Designing a minibinder against an FMN reductase-like protein

A tryptophan on a loop, with a crowd of arginines nearby, was the landmark of this site. The target was an NADPH-dependent FMN reductase-like domain-containing protein, possibly just one domain of it, and its partner was a 91-residue minibinder. Every structure here was computed rather than measured, and every verdict on binding is a prediction drawn from a modelled interface.

Target sequence: MKVLAIQTSANDDGLTARCAQTALEGAQSAGAEIELVHLNQLNIKHCQACERGWGICRTENRCIIDDDDFEPLRQKMNAADGLVFASPSYFQDISESARRFLDRLRRCEARRKDGSPLGDKPIIGIGAAGGSGAGAANTSLTLEMYFRRIGLKIADLFPITRFNADYKLKAIHEAGRRLIAK

Starting binder: SVFEAQLAQVDGLMNGFDVEMLIEDAVDNAEEALKAAGGKSKSLKKFIKDLKDLGFKVHQAIRQGQLKNRRLLEEFKAELKQVLRDFLASN

The predicted pose of the binder on its target:
Amino acid sequence: MKVLAIQTSANDDGLTARCAQTALEGAQSAGAEIELVHLNQLNIKHCQACERGWGICRTENRCIIDDDDFEPLRQKMNAADGLVFASPSYFQDISESARRFLDRLRRCEARRKDGSPLGDKPIIGIGAAGGSGAGAANTSLTLEMYFRRIGLKIADLFPITRFNADYKLKAIHEAGRRLIAK
Amino acid sequence: SVFEAQLAQVDGLMNGFDVEMLIEDAVDNAEEALKAAGGKSKSLKKFIKDLKDLGFKVHQAIRQGQLKNRRLLEEFKAELKQVLRDFLASN
Repeated sequence: MKVLAIQTSANDDGLTARCAQTALEGAQSAGAEIELVHLNQLNIKHCQACERGWGICRTENRCIIDDDDFEPLRQKMNAADGLVFASPSYFQDISESARRFLDRLRRCEARRKDGSPLGDKPIIGIGAAGGSGAGAANTSLTLEMYFRRIGLKIADLFPITRFNADYKLKAIHEAGRRLIAK
Repeated sequence: SVFEAQLAQVDGLMNGFDVEMLIEDAVDNAEEALKAAGGKSKSLKKFIKDLKDLGFKVHQAIRQGQLKNRRLLEEFKAELKQVLRDFLASN
């Protein structure tokens, strides 16, 4: 079984990335194959709101932009048995790169007649506030809104700061361990 | 009607993402209604156009980092209520 984590901070060594890796270590301890994707190393273009938002993404369940890393990443998500998605808190919101990806993803997935391949897939959401600690909860709630629109099964949500990371990372590891067991 | 239920939900929307999602759901419902009317309802066609135009404004605001802008949120909610009310008054 495979667990994919996507971390969306520009800092590949920061709190956000550490949270994602910790969840993966939990999953690996339960026998999962694991993969970490650093979203900001990928070329993912903005949603263009084709046809004012009513383009082929809604009728063909694919984005018309097919010359970047969006579709290969979406296919990795489809192939995974469990997911982890971690965003830093930027002004109490998800990162710009996370928004780019999730906007295109929800447009492809949210309105499928036959359901999304992502439906019922368990996901851990992580909202990380490494600086002042502000915004972790709001970031986590923004992730929840996207996950529910896409149809993912939310296994857990973790607002986390540098002030509570020592015990929250233990909980994140345990959530990762349980992610594919059930 | 489904549109009356959606109108009742507008005041409770907390951010631009929820507004955009309600608009998208309203367009879907209106397009199904237009299909059932054989594609010939002027009021449904106007309603769909007005919803799509508003949805595009909301999308642009979200893309520009305005997801949590309270003033803009209230303006979008007011516009959405007016679009829904105008349609309901014509039907």

At the outset, the binder's second helix presented E20, E24, D25 and D28 to the target's R58, R106, R107, R111 and R149, while its F17 rested against target M145 and Y146. The third helix ran past the loop bearing that tryptophan, target W54. Each variant was built on the working design, the best one so far, and compared with it.

Variant 1. Q64R with K68R: a better binder, by prediction. Position 64, on the third helix, had no lasting contact with the target as either residue. In the following loop, K68 had hydrogen-bonded to target T142; arginine kept that bond, lay against target N138 and bonded to its backbone. Arginine's longer reach and extra donors offer a plausible explanation, though the mutations were not separated. Both were carried forward.

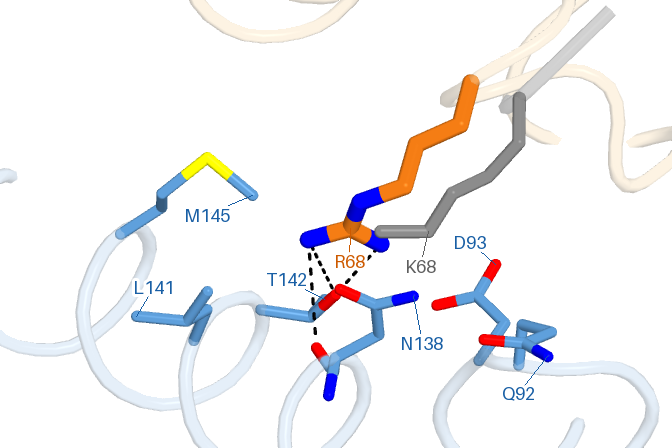
K68R is shown near target N138 and T142, with the old side chain in gray, the new one in orange and target residues in blue. These views use one predicted model apiece and draw its polar contacts as dashes; the discussion ignores those that don't recur across predictions.

Variant 2. The D53N variant was predicted to bind worse, and was dropped. On the third helix, D53 had formed a salt bridge with target R52, which the similarly sized but neutral asparagine only grazed. The binder's R68 also lost its hold on target N138 and T142. The missing negative charge probably mattered, with that more distant shift perhaps adding to the cost.

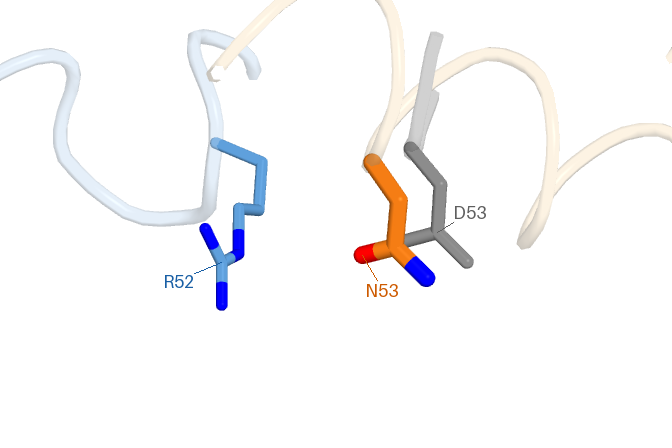
D53N is shown beside target R52.

Variant 3. The K52F change seemed to hurt predicted binding. The binder's K52, also on the third helix, had leaned on target W54. Phenylalanine touched both W54 and target R52, and a ring might be expected to suit such neighbours, so the contacts did not explain the decline. Lysine stayed.

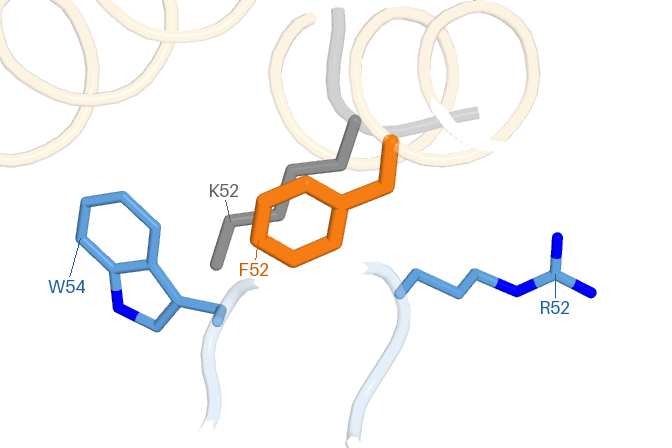
K52F is shown with target R52 and W54.

Variant 4. For binding, E24K presumably left the binder on par with the working design. That was surprising, because E24 on the second helix had formed salt bridges with target R58, R106, R107 and R149. Lysine still lay against target W54 and touched R58, but brought a positive charge near R107 and R149. The contacts gave no clear reason why this reversal was tolerated, and it was not adopted.

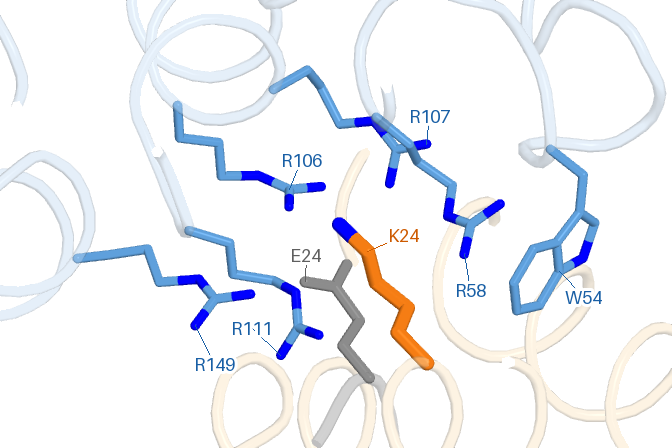
E24K is shown among target W54, R58, R106, R107, R111 and R149.

Variant 5. R68S: a worse binder in the prediction. The loop arginine had hydrogen-bonded to target T142 and the backbone of N138, whereas serine kept no stable contact. It was presumably too short to span the gap. This single mutation supported the value of a long donor at 68, and arginine remained.

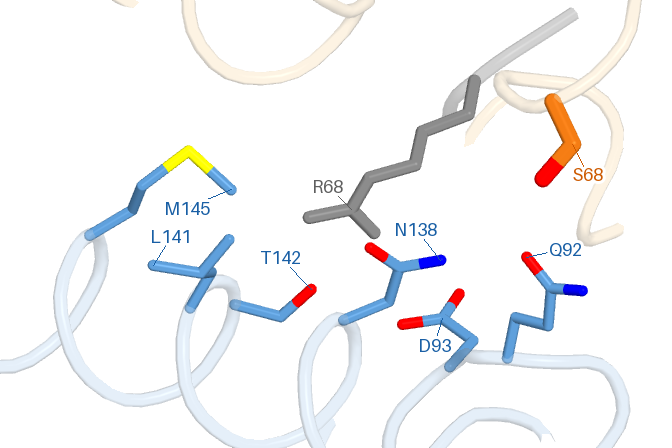
R68S is shown near target Q92, N138, T142 and M145.

Variant 6. The K52H variant was set aside, as it was expected to bind worse. Histidine rested against target W54, just as lysine had. Like phenylalanine, it put a ring in place of a flexible, charged chain, but the contacts again revealed no cause for the loss.

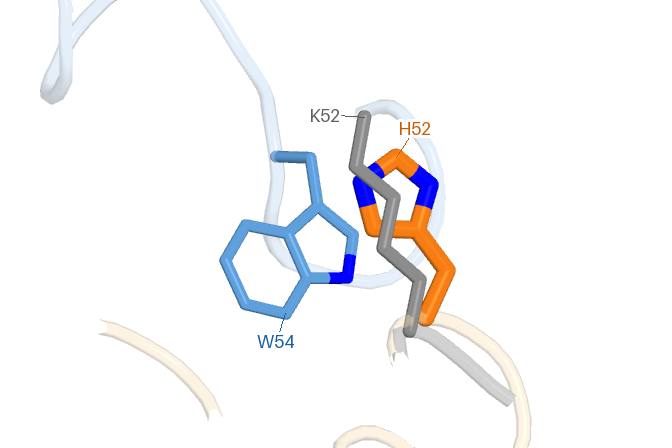
K52H is shown beside target W54.

Variant 7. The F17Y and D25A changes together seemed to hurt predicted binding badly. Both lay on the second helix. F17 had nestled among target R106, M145, Y146 and R149; tyrosine kept Y146 but shifted toward T142, D93 and R99, hydrogen-bonding to the latter two. Alanine gave up D25's salt bridges to target R111 and R149. The displaced ring, the lost charge or both could have been responsible, and neither mutation was kept.

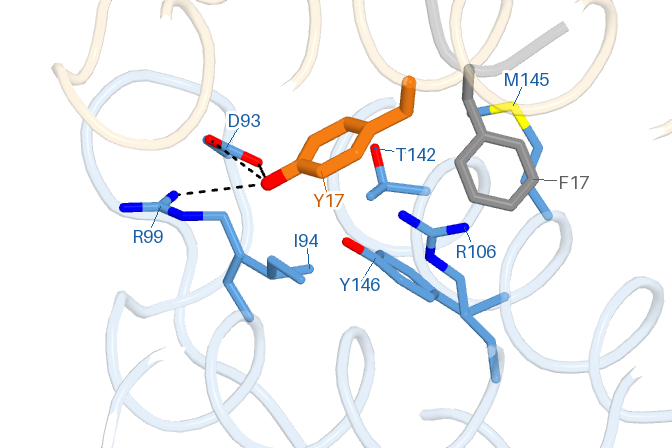
F17Y is shown with target D93, R99, R106, T142, M145 and Y146.

Variant 8. M21I with L67I presumably made the binder inferior to the working design. On the second helix, M21 had touched target R106 and R149, while isoleucine reached only R149. In the loop, L67 had sat against target T142 and M145, which isoleucine merely brushed. Branching close to the backbone may have made for a poorer fit at either position, and both were left as they were.

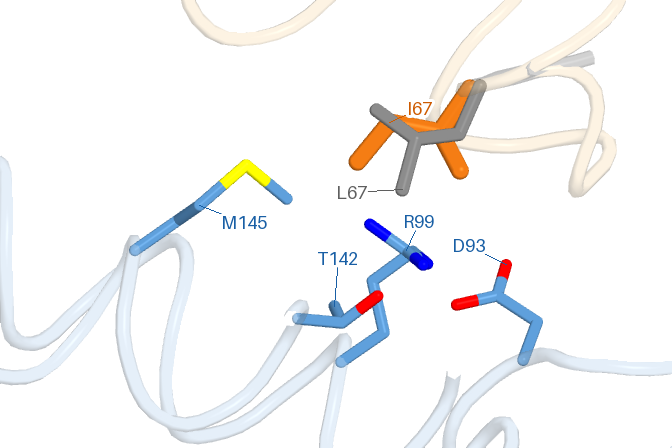
L67I is shown near target D93, R99, T142 and M145.

Variant 9. R63S: a better binder, as modelled. On the third helix, R63 had rested against target H46. With serine, that contact gave way to a hydrogen bond from the binder's backbone to target R99. Removing a bulky positive side chain probably eased the approach to this arginine-rich surface. S63 joined the working design.

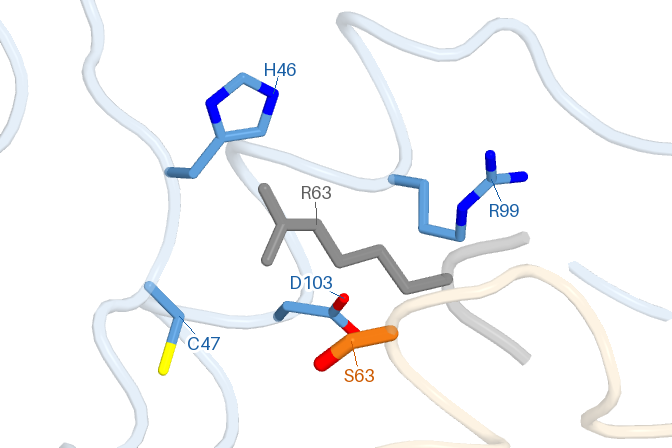
R63S is shown with target H46, C47, R99 and D103.

Variant 10. The M21E and H59K variant was a keeper, predicted to bind better. Glutamate at 21 turned a packing contact with target R149 into a salt bridge. On the third helix, H59 had touched target A49 and R107 and hydrogen-bonded to R106. Lysine instead lay along target G53 and W54 and bonded through its backbone to R107, although its charge sat near R106 and R107. The binder's S63 gained hydrogen bonds to target D103 and R107, while E20 and E24 lost their bridges to R107. The rearrangement evidently paid off, but neither mutation could be credited alone, and both went forward.

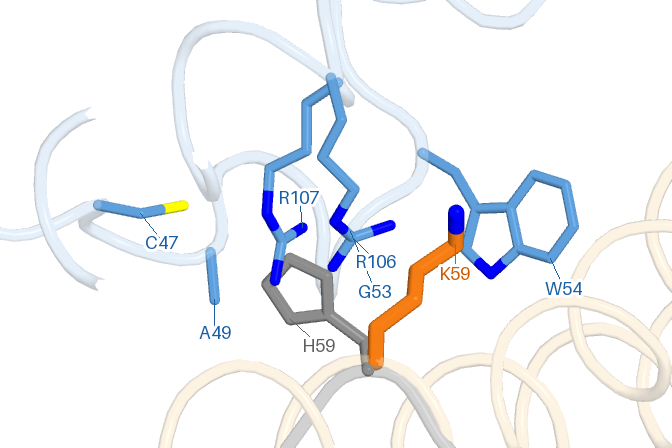
H59K is shown with target A49, G53, W54, R106 and R107.

Variant 11. The V27I and K52Q changes seemed to do nothing for predicted binding. On the second helix, isoleucine met target W54 as valine had. Glutamine preserved both K52's packing and its backbone hydrogen bond to W54. A positive charge at 52 thus appeared dispensable, at least in this pairing. The working design was unchanged.

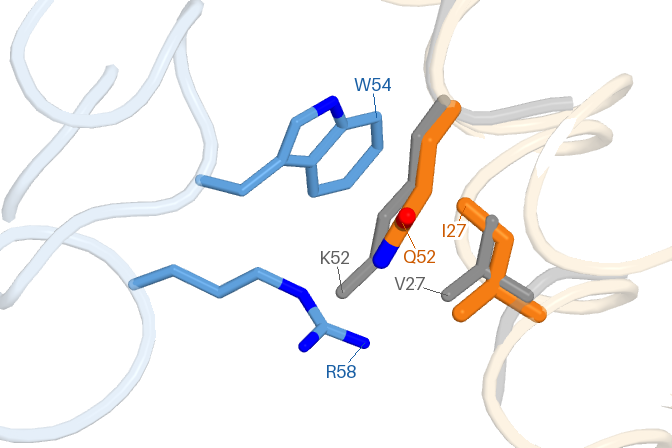
K52Q and V27I are shown near target W54 and R58.

Variant 12. I23R presumably made the binder far inferior to the working design. I23, on the second helix, had packed against target W54. Arginine still touched the ring, but the binder's K59 lost contact with it, and S63 lost its hydrogen bond to target R107. A long, charged side chain probably disrupted the fit around the tryptophan, so isoleucine stayed.

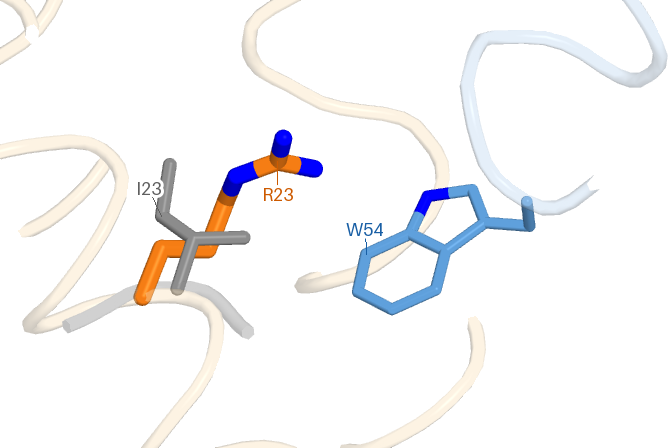
I23R is shown beside target W54.

Variant 13. K52H with F56W: no real change in predicted binding. Histidine retained the packing and backbone bond to target W54, and tryptophan at 56, on the third helix, leaned on target R52 as phenylalanine had. K52H alone had been unfavorable earlier, so either the larger ring compensated or the intervening mutations had altered its setting. The pair was not adopted.

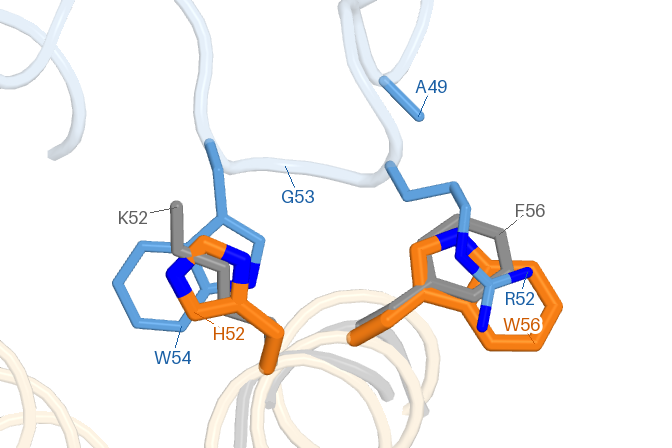
F56W and K52H are shown with target A49, R52, G53 and W54.

Variant 14. The F17L and E20R variant was dropped, with far worse predicted binding. Leucine touched the same target residues as F17. Arginine at 20, however, gave up salt bridges to target R106 and R149, put positive charge near R106 and R107, and reached W54 and the backbone of G53. The binder's K59 lost its contacts with that loop. Repulsion and crowding from R20 were the likelier causes, though leucine could not be cleared.

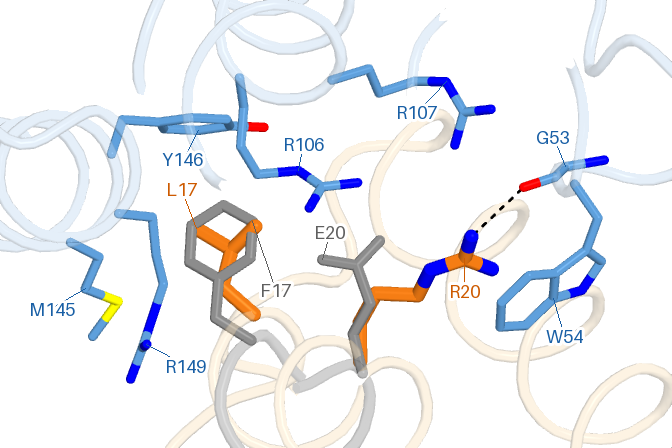
F17L and E20R are shown with target G53, W54, R106, R107, M145, Y146 and R149.

Variant 15. The F17H and I62V changes seemed to make little difference to predicted binding. Histidine stayed against target R106, Y146 and R149, and exchanged packing on M145 for a hydrogen bond to its backbone. Valine, on the third helix, kept I62's contact with target R106. A ring that held roughly the same place was apparently acceptable at 17, but neither mutation was carried forward.

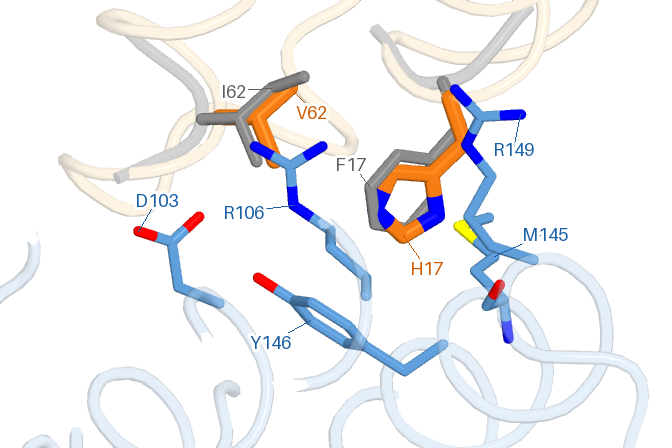
F17H and I62V are shown with target D103, R106, M145, Y146 and R149.

Variant 16. G55N presumably left the binder inferior to the working design. Glycine, on the third helix, had only skimmed target W54. Asparagine pressed against it and hydrogen-bonded to the backbone of target R52, but the binder's I23 lost contact with W54, and E20 traded target R149 for R107. The added side chain may have taken up room the tryptophan needed. Glycine was retained.

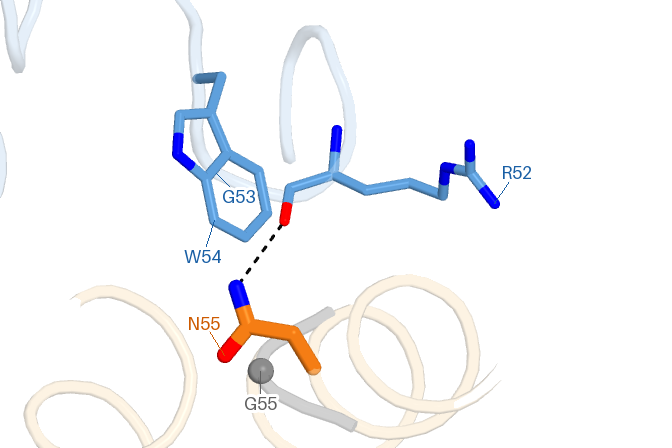
G55N is shown with target R52, G53 and W54.

The best design overall was variant 10, carrying M21E, H59K, R63S, Q64R and K68R. It was predicted to bind far better than the starting design, with a confidently modelled interface.

Final binder: SVFEAQLAQVDGLMNGFDVEELIEDAVDNAEEALKAAGGKSKSLKKFIKDLKDLGFKVKQAISRGQLRNRRLLEEFKAELKQVLRDFLASN

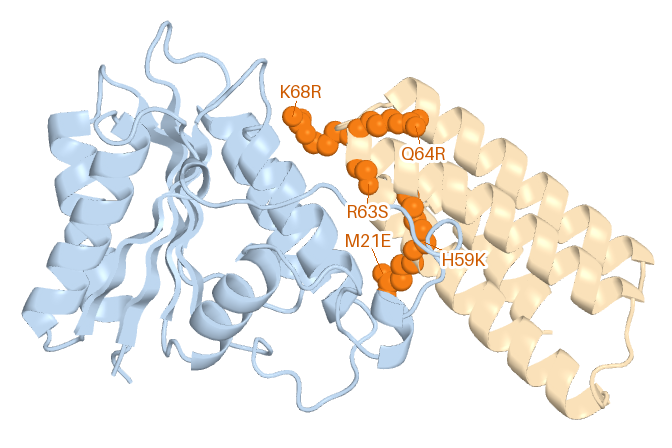
The final complex is shown with the target in pale blue, the binder in pale orange and the side chains that differ from the start as orange spheres.

So what did this target want? Around its W54, the predictions favored hydrophobic packing from binder I23 and V27, the flexible chains of K52 and K59, and glycine at 55. Facing its arginines, they favored an acidic second helix, with E20, E21, E24, D25 and D28, plus D53 opposite target R52. Those acids were not all equally needed, since position 24 tolerated lysine.

At target M145 and Y146, the predictions favored binder F17 and L67, with histidine acceptable at 17 alongside I62V. They also favored a small polar residue at 63, near target D103 and R107, and a long hydrogen-bond donor at 68 to reach target N138 and T142.

They argued against arginine at 23 or 63, asparagine at 53 or 55, serine at 68, and a ring introduced alone at 52. F17Y with D25A, F17L with E20R, and M21I with L67I were disfavored as pairs. Throughout, an extra contact was no guarantee of better predicted binding, particularly when it unsettled the packing around the target's tryptophan.